Reshaping an antibody against a RelE/ParE family toxin

The antibody covers a mostly helical face of a type II toxin-antitoxin system RelE/ParE family toxin from Acidobacteriota. This face pairs a patch of aromatic and aliphatic side chains with a border rich in glutamates. All structures and outcomes described here come from computation, and none has been measured.

Target: MAYRVKISARAERDLMEIYEHIRAEESERAKNWYFGLGETILSLHNMPGRCPTAPENRKLRQLLYGNKPNVYRLIFRITRKSSHVDVLHIRHGARSQFRISDIK

Starting antibody Fv: VH: EVQLVQSGAEVKKPGESLKISCKGSGYNSTYYWIGWVRQMPGKGLEWMGVINFYNSDTRYSPSFQGQVTISADKSISTAYLQWSSLKASDTAMYYCARAFYFLFFPHGPFNLDVWGKGTTVTVSS VL: QSVLTQPPSASGTPGQRVTISCSGSSSNIEGGPFYWYQQLPGTAPKLFIYRNNKRPSGVPDRFSGSKSGTSASLAISGLRSEDEADYYCAAADKSTKTGVFGTGTKVTVL

Numbering is sequential along each chain. H: and L: mark the antibody's heavy and light chains, and residues without a prefix belong to the target. Initially, CDR-H3 lays H:Phe100 through H:Phe105 across the hydrophobic patch, which includes Met16, Tyr19, Tyr34, Phe35 and Leu42. H:Arg98 forms a salt bridge with Glu28, H:Asp113 with Lys31, and L:Arg51 with Glu20. Each variant is compared with its parent, the best design up to that point.

The first variant is H:Phe100Ile, in CDR-H3, and its predicted effect is negative. The phenylalanine lies against Tyr19, Lys31, Tyr34 and Phe35. Isoleucine no longer reaches Tyr34, and neighboring contacts shift, with H:Tyr32 losing its hydrogen bond to Glu28. A broad ring probably fills this aromatic site better than a short, branched chain.

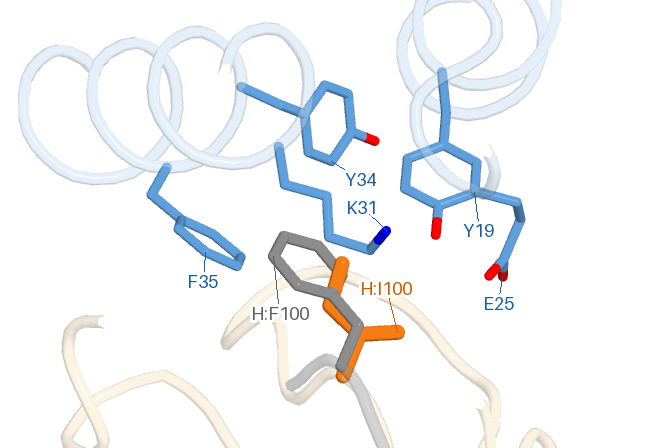
H:Phe100Ile near Tyr19, Lys31, Tyr34 and Phe35, with the old side chain gray, the new one orange and the target's residues blue. In every panel, a dashed line is a polar contact in that particular model; a bond that most other predictions lack is treated as absent in the text.

Combining H:Tyr31Arg, H:Arg98Pro, H:Tyr101Ile and L:Arg51Asn has a strongly negative predicted effect. In the parent, both tyrosines rest on Phe35, and the arginines pair with Glu28 and Glu20. The variant has no reliable modelled pose. Removing aromatic packing and salt bridges together is a plausible cause, but no mutation can be singled out.

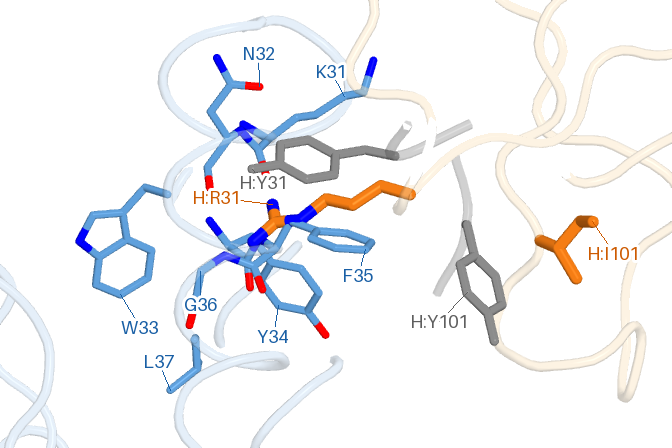
H:Tyr31Arg and H:Tyr101Ile overlaid on the parent's pose, near Lys31, Asn32, Tyr34 and Phe35.

For H:Asn28Asp, H:Tyr54Phe, L:Tyr50Trp and L:Ser57Arg together, the predicted effect is also strongly negative. The original residues respectively graze Asn32 and contact Phe35, Glu25 and Glu26. The variant cannot be placed on the target with confidence, so its contacts offer no explanation.

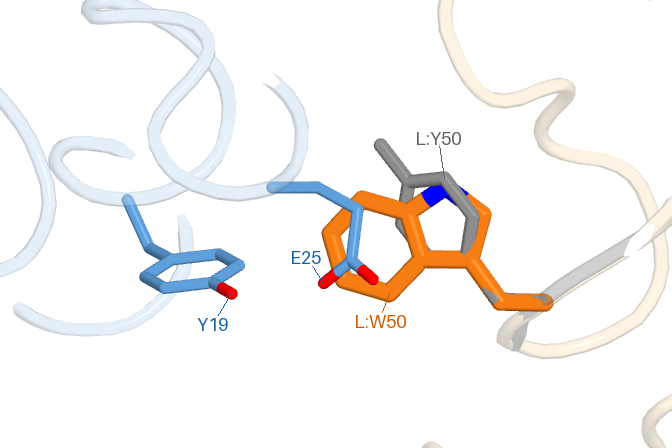
L:Tyr50Trp overlaid on the parent's pose, beside Tyr19 and Glu25.

H:Phe102Met, in CDR-H3, has a positive predicted effect. Methionine touches Met16, Tyr19 and Tyr34, just as phenylalanine does. Since the partners are unchanged, the gain may come from a flexible nonpolar chain settling among them more easily than a rigid ring. This variant becomes the parent.

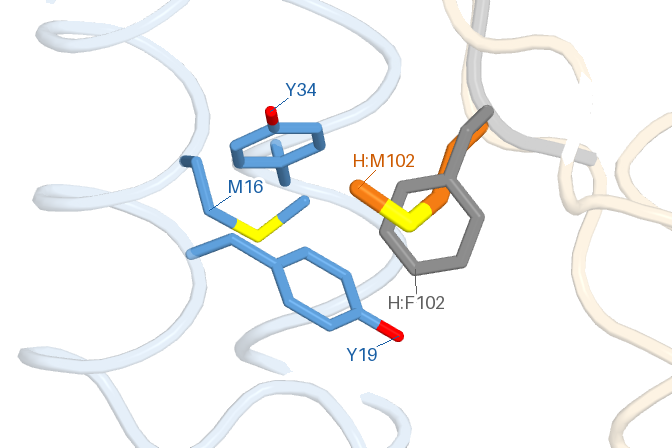
H:Phe102Met among Met16, Tyr19 and Tyr34.

With L:Pro56Arg, in CDR-L2, the predicted effect is positive. Both residues only brush Glu26, and no salt bridge appears. A positive charge near the acidic border could help, as could freeing the backbone from proline, but the contacts do not settle this. The mutation is carried forward.

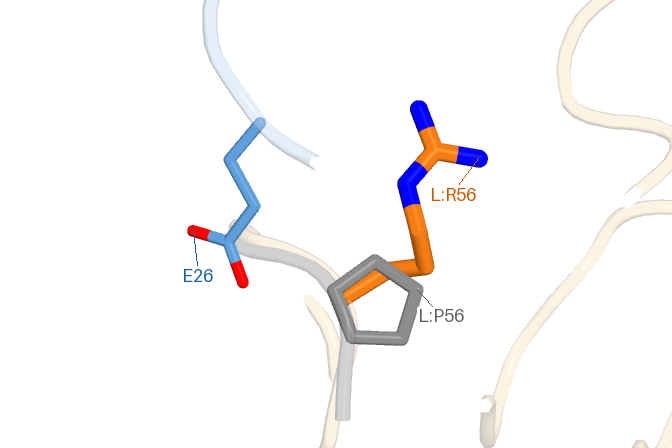
L:Pro56Arg beside Glu26.

Next, H:Tyr32Trp in CDR-H1 gives a large negative predicted effect. Tyrosine packs against Lys31 and hydrogen-bonds to Glu28, while tryptophan keeps only the Lys31 contact. The lost bond need not be the cause, as the bulkier double ring may simply fit poorly here.

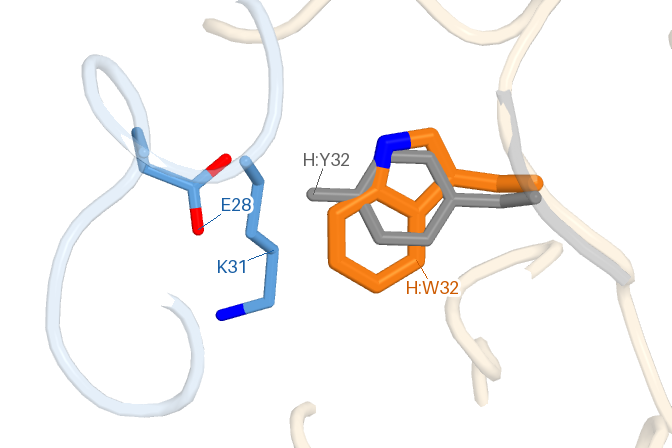
H:Tyr32Trp beside Glu28 and Lys31.

The predicted effect of H:Phe104Ile, in CDR-H3, is negative. Either side chain meets Ile7, Leu15, Gly38, Ile41 and Leu42, so the list of partners does not explain the loss. Gly38 has no side chain and probably leaves a hollow that the larger ring fills more completely.

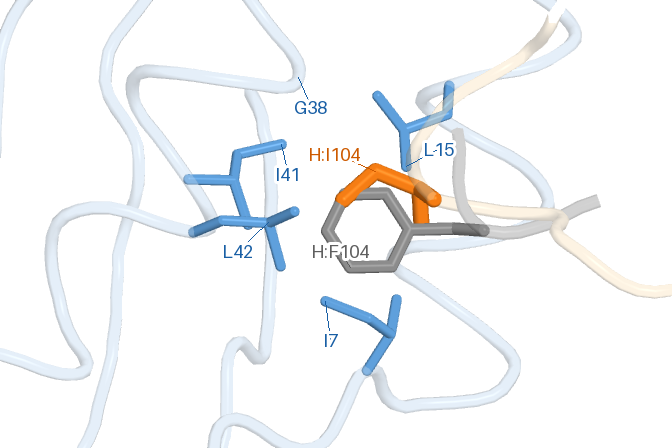
H:Phe104Ile among Ile7, Leu15, Gly38, Ile41 and Leu42.

H:Tyr101Arg, in the same loop, produces a strongly negative predicted effect. Arginine still lies against Phe35, but nearby H:Leu103 loses contact with Glu39. A charged, flexible chain is presumably a poor substitute for a tyrosine ring against this hydrophobic residue.

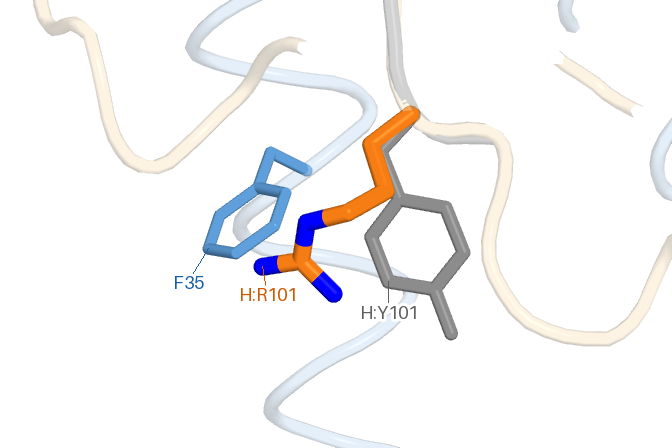
H:Tyr101Arg against Phe35.

Taken alone, H:Tyr54Phe in CDR-H2 has a negative predicted effect. The ring stays on Phe35 and only the hydroxyl goes. No hydrogen bond to the target is lost, so the reason is unclear. The loss is milder than in the earlier combination containing this mutation, suggesting that the other changes contributed there.

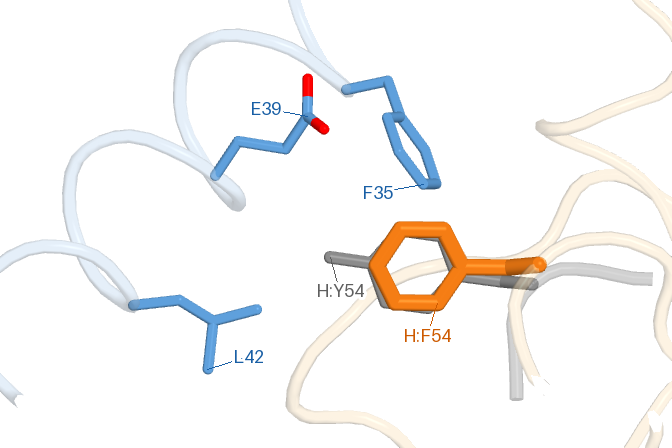
H:Tyr54Phe near Phe35, Glu39 and Leu42.

For H:Thr30Lys, in CDR-H1, the predicted effect comes out negative. Threonine skims Phe35, and lysine skims both Phe35 and Glu39 without forming a salt bridge. Bringing a positive charge near a glutamate is evidently not enough, and these slight contacts leave the loss unexplained.

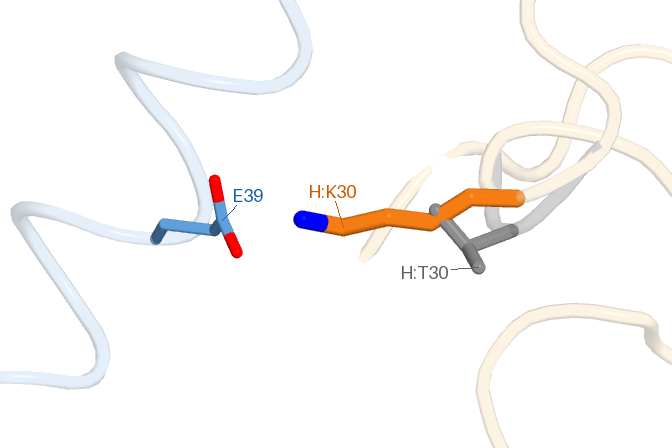
H:Thr30Lys near Glu39.

The next variant combines H:Tyr32Phe, H:Gly108Phe, H:Pro109Arg and L:Phe34Val, with a positive predicted effect. H:Phe32 keeps the Lys31 contact but cannot hydrogen-bond to Glu28. H:Arg109 newly grazes Met16, while H:108 and L:34 have no lasting target contact before or after. Elsewhere, L:Tyr50 gains packing against Glu26, and H:Asn111 loses its hydrogen bond to Glu25.

The changes may adjust the shape of the loops, though none can be credited alone. The Glu28 hydrogen bond is dispensable in this setting, which points toward bulk as tryptophan's problem at H:32. All four mutations enter the parent.

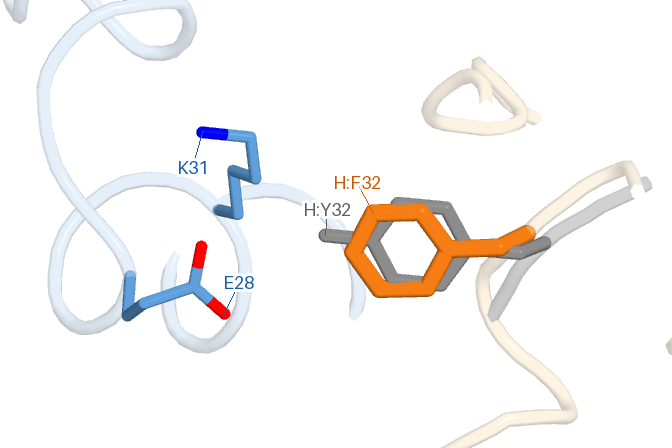
H:Tyr32Phe beside Glu28 and Lys31.

Together, H:Phe32His, H:Tyr101His, H:Met102Phe and H:Arg109Pro have a large negative predicted effect. The histidines only graze Lys31 and Phe35, where the parent's rings sit firmly. H:Phe102 touches Leu15 and Tyr34 but misses Met16 and Tyr19, proline loses the light touch on Met16, and H:Phe104 leaves Leu15. Looser packing at several sites probably adds up, though the share of each is unknown.

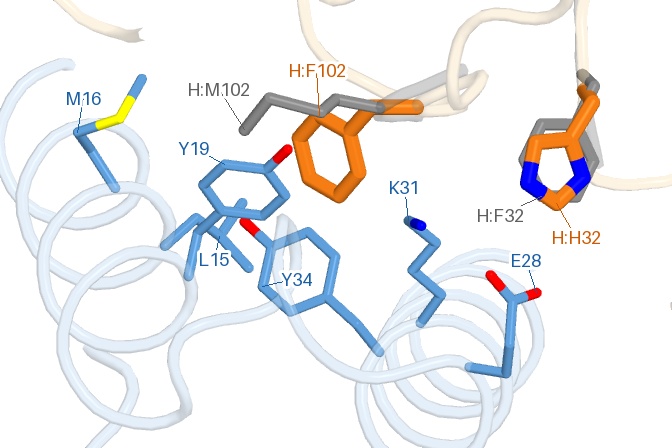
H:Met102Phe and H:Phe32His, with Leu15, Met16, Tyr19, Glu28, Lys31 and Tyr34.

H:Arg109Ile, in CDR-H3, has an essentially neutral predicted effect. Isoleucine gives up arginine's glancing contact with Met16, and H:Phe108 now packs against that residue. The charge at H:109 therefore seems to matter little. The parent keeps its arginine.

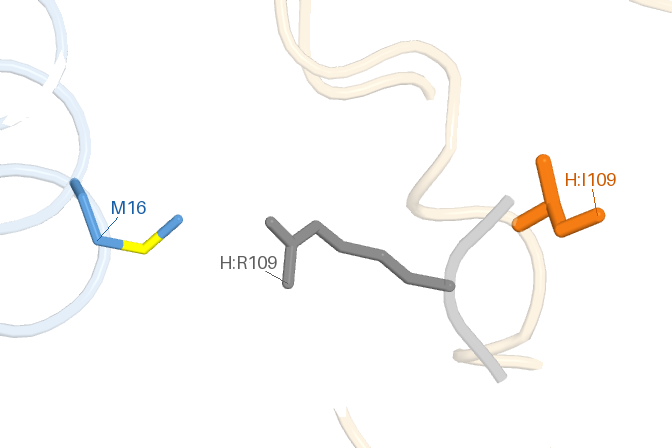
H:Arg109Ile near Met16.

With H:Phe32Val, the predicted effect is negative. Valine loses phenylalanine's contact with Lys31 and finds no stable replacement. Nearby, H:Tyr31 gains a hydrogen bond to Glu39, but H:Tyr101 comes off Phe35. Taken with the tryptophan and histidine variants, this suggests that H:32 suits a six-membered ring, which can lie along the hydrocarbon part of Lys31.

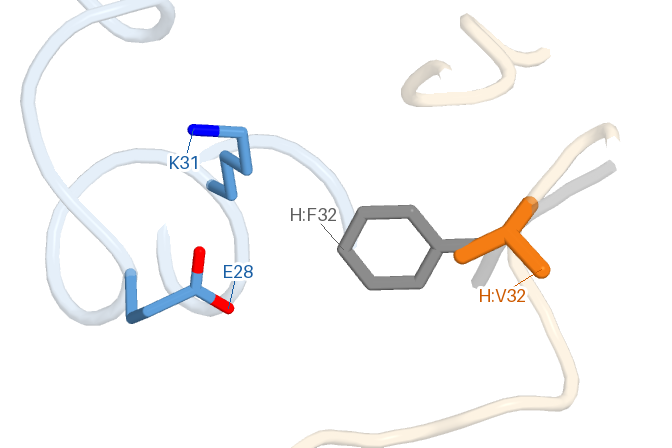
H:Phe32Val beside Glu28 and Lys31.

A variant carrying H:Arg98Lys, H:Phe104Lys, L:Tyr50Thr and L:Arg56Tyr shows a strongly negative predicted effect. In the parent, H:Arg98 pairs with Glu28, H:Phe104 sits among aliphatic residues, L:Tyr50 contacts Glu25 and Glu26, and L:Arg56 brushes Glu26. No dependable pose emerges for the variant. Burying lysine at H:104 would be chemically costly, but the other mutations may also contribute.

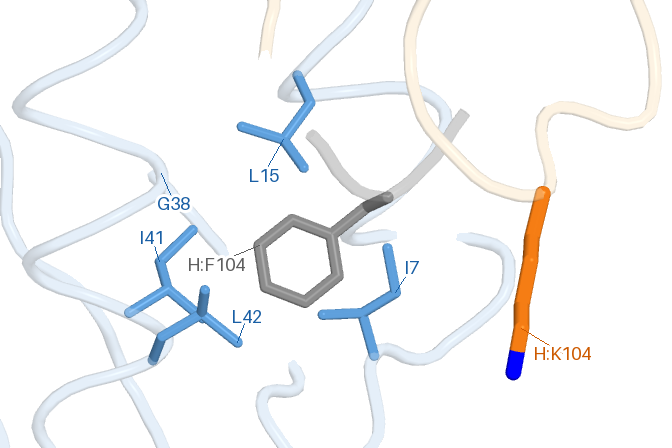
H:Phe104Lys overlaid on the parent's pose, among Ile7, Leu15, Gly38, Ile41 and Leu42.

H:Met102Asn yields a negative predicted effect. Methionine packs against Met16, Tyr19 and Tyr34, whereas the shorter, polar asparagine only grazes the tyrosines. H:Phe108 picks up contacts with Met16 and Tyr19, apparently without making up the loss. Considering phenylalanine too, this site seems to prefer length and nonpolar character combined with flexibility.

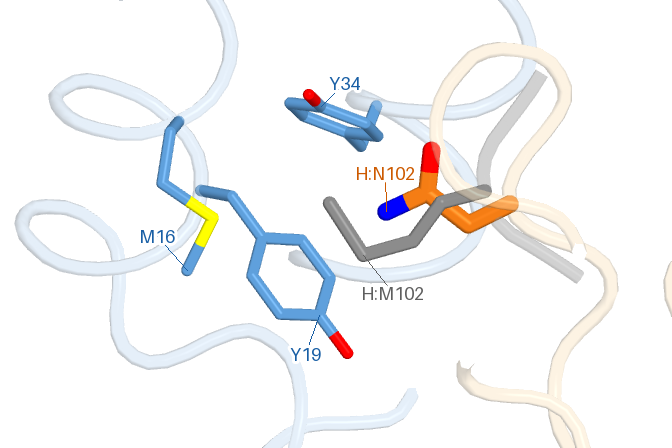
H:Met102Asn among Met16, Tyr19 and Tyr34.

The best design overall carries H:Tyr32Phe, H:Phe102Met, H:Gly108Phe, H:Pro109Arg, L:Phe34Val and L:Pro56Arg. Relative to the start, their combined predicted effect is strongly positive, and the interface is modelled with confidence.

Final antibody Fv: VH: EVQLVQSGAEVKKPGESLKISCKGSGYNSTYFWIGWVRQMPGKGLEWMGVINFYNSDTRYSPSFQGQVTISADKSISTAYLQWSSLKASDTAMYYCARAFYMLFFPHFRFNLDVWGKGTTVTVSS VL: QSVLTQPPSASGTPGQRVTISCSGSSSNIEGGPVYWYQQLPGTAPKLFIYRNNKRRSGVPDRFSGSKSGTSASLAISGLRSEDEADYYCAAADKSTKTGVFGTGTKVTVL

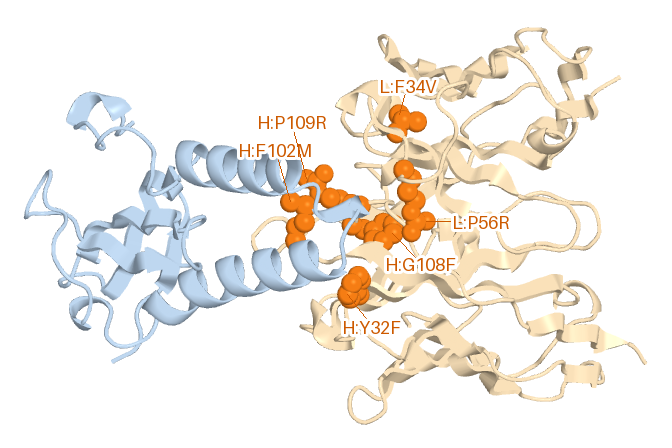
The whole final complex, with the target pale blue, the antibody pale orange and the side chains that differ from the start as orange spheres.

For this target, the predictions favor a hydrophobic CDR-H3 with side chains matched to each site: phenylalanine at H:100 against Tyr19, Tyr34 and Phe35, tyrosine at H:101 on Phe35, flexible methionine at H:102, and phenylalanine at H:104 over Gly38. H:Leu103 and H:Phe105 complete that surface, though neither is varied here. Around it, the favored residues are tyrosine at H:54 and phenylalanine or tyrosine at H:32.

At the charged border, arginine is favored over proline at L:56. The best design also retains the salt bridges of H:Arg98, H:Asp113 and L:Arg51 and the hydrogen bond from L:Tyr50 to Glu26, although their individual worth is untested. The predictions argue against shrinking the central rings, putting charged or small polar side chains on the hydrophobic patch, placing tryptophan or valine at H:32, and adding lysine at H:30.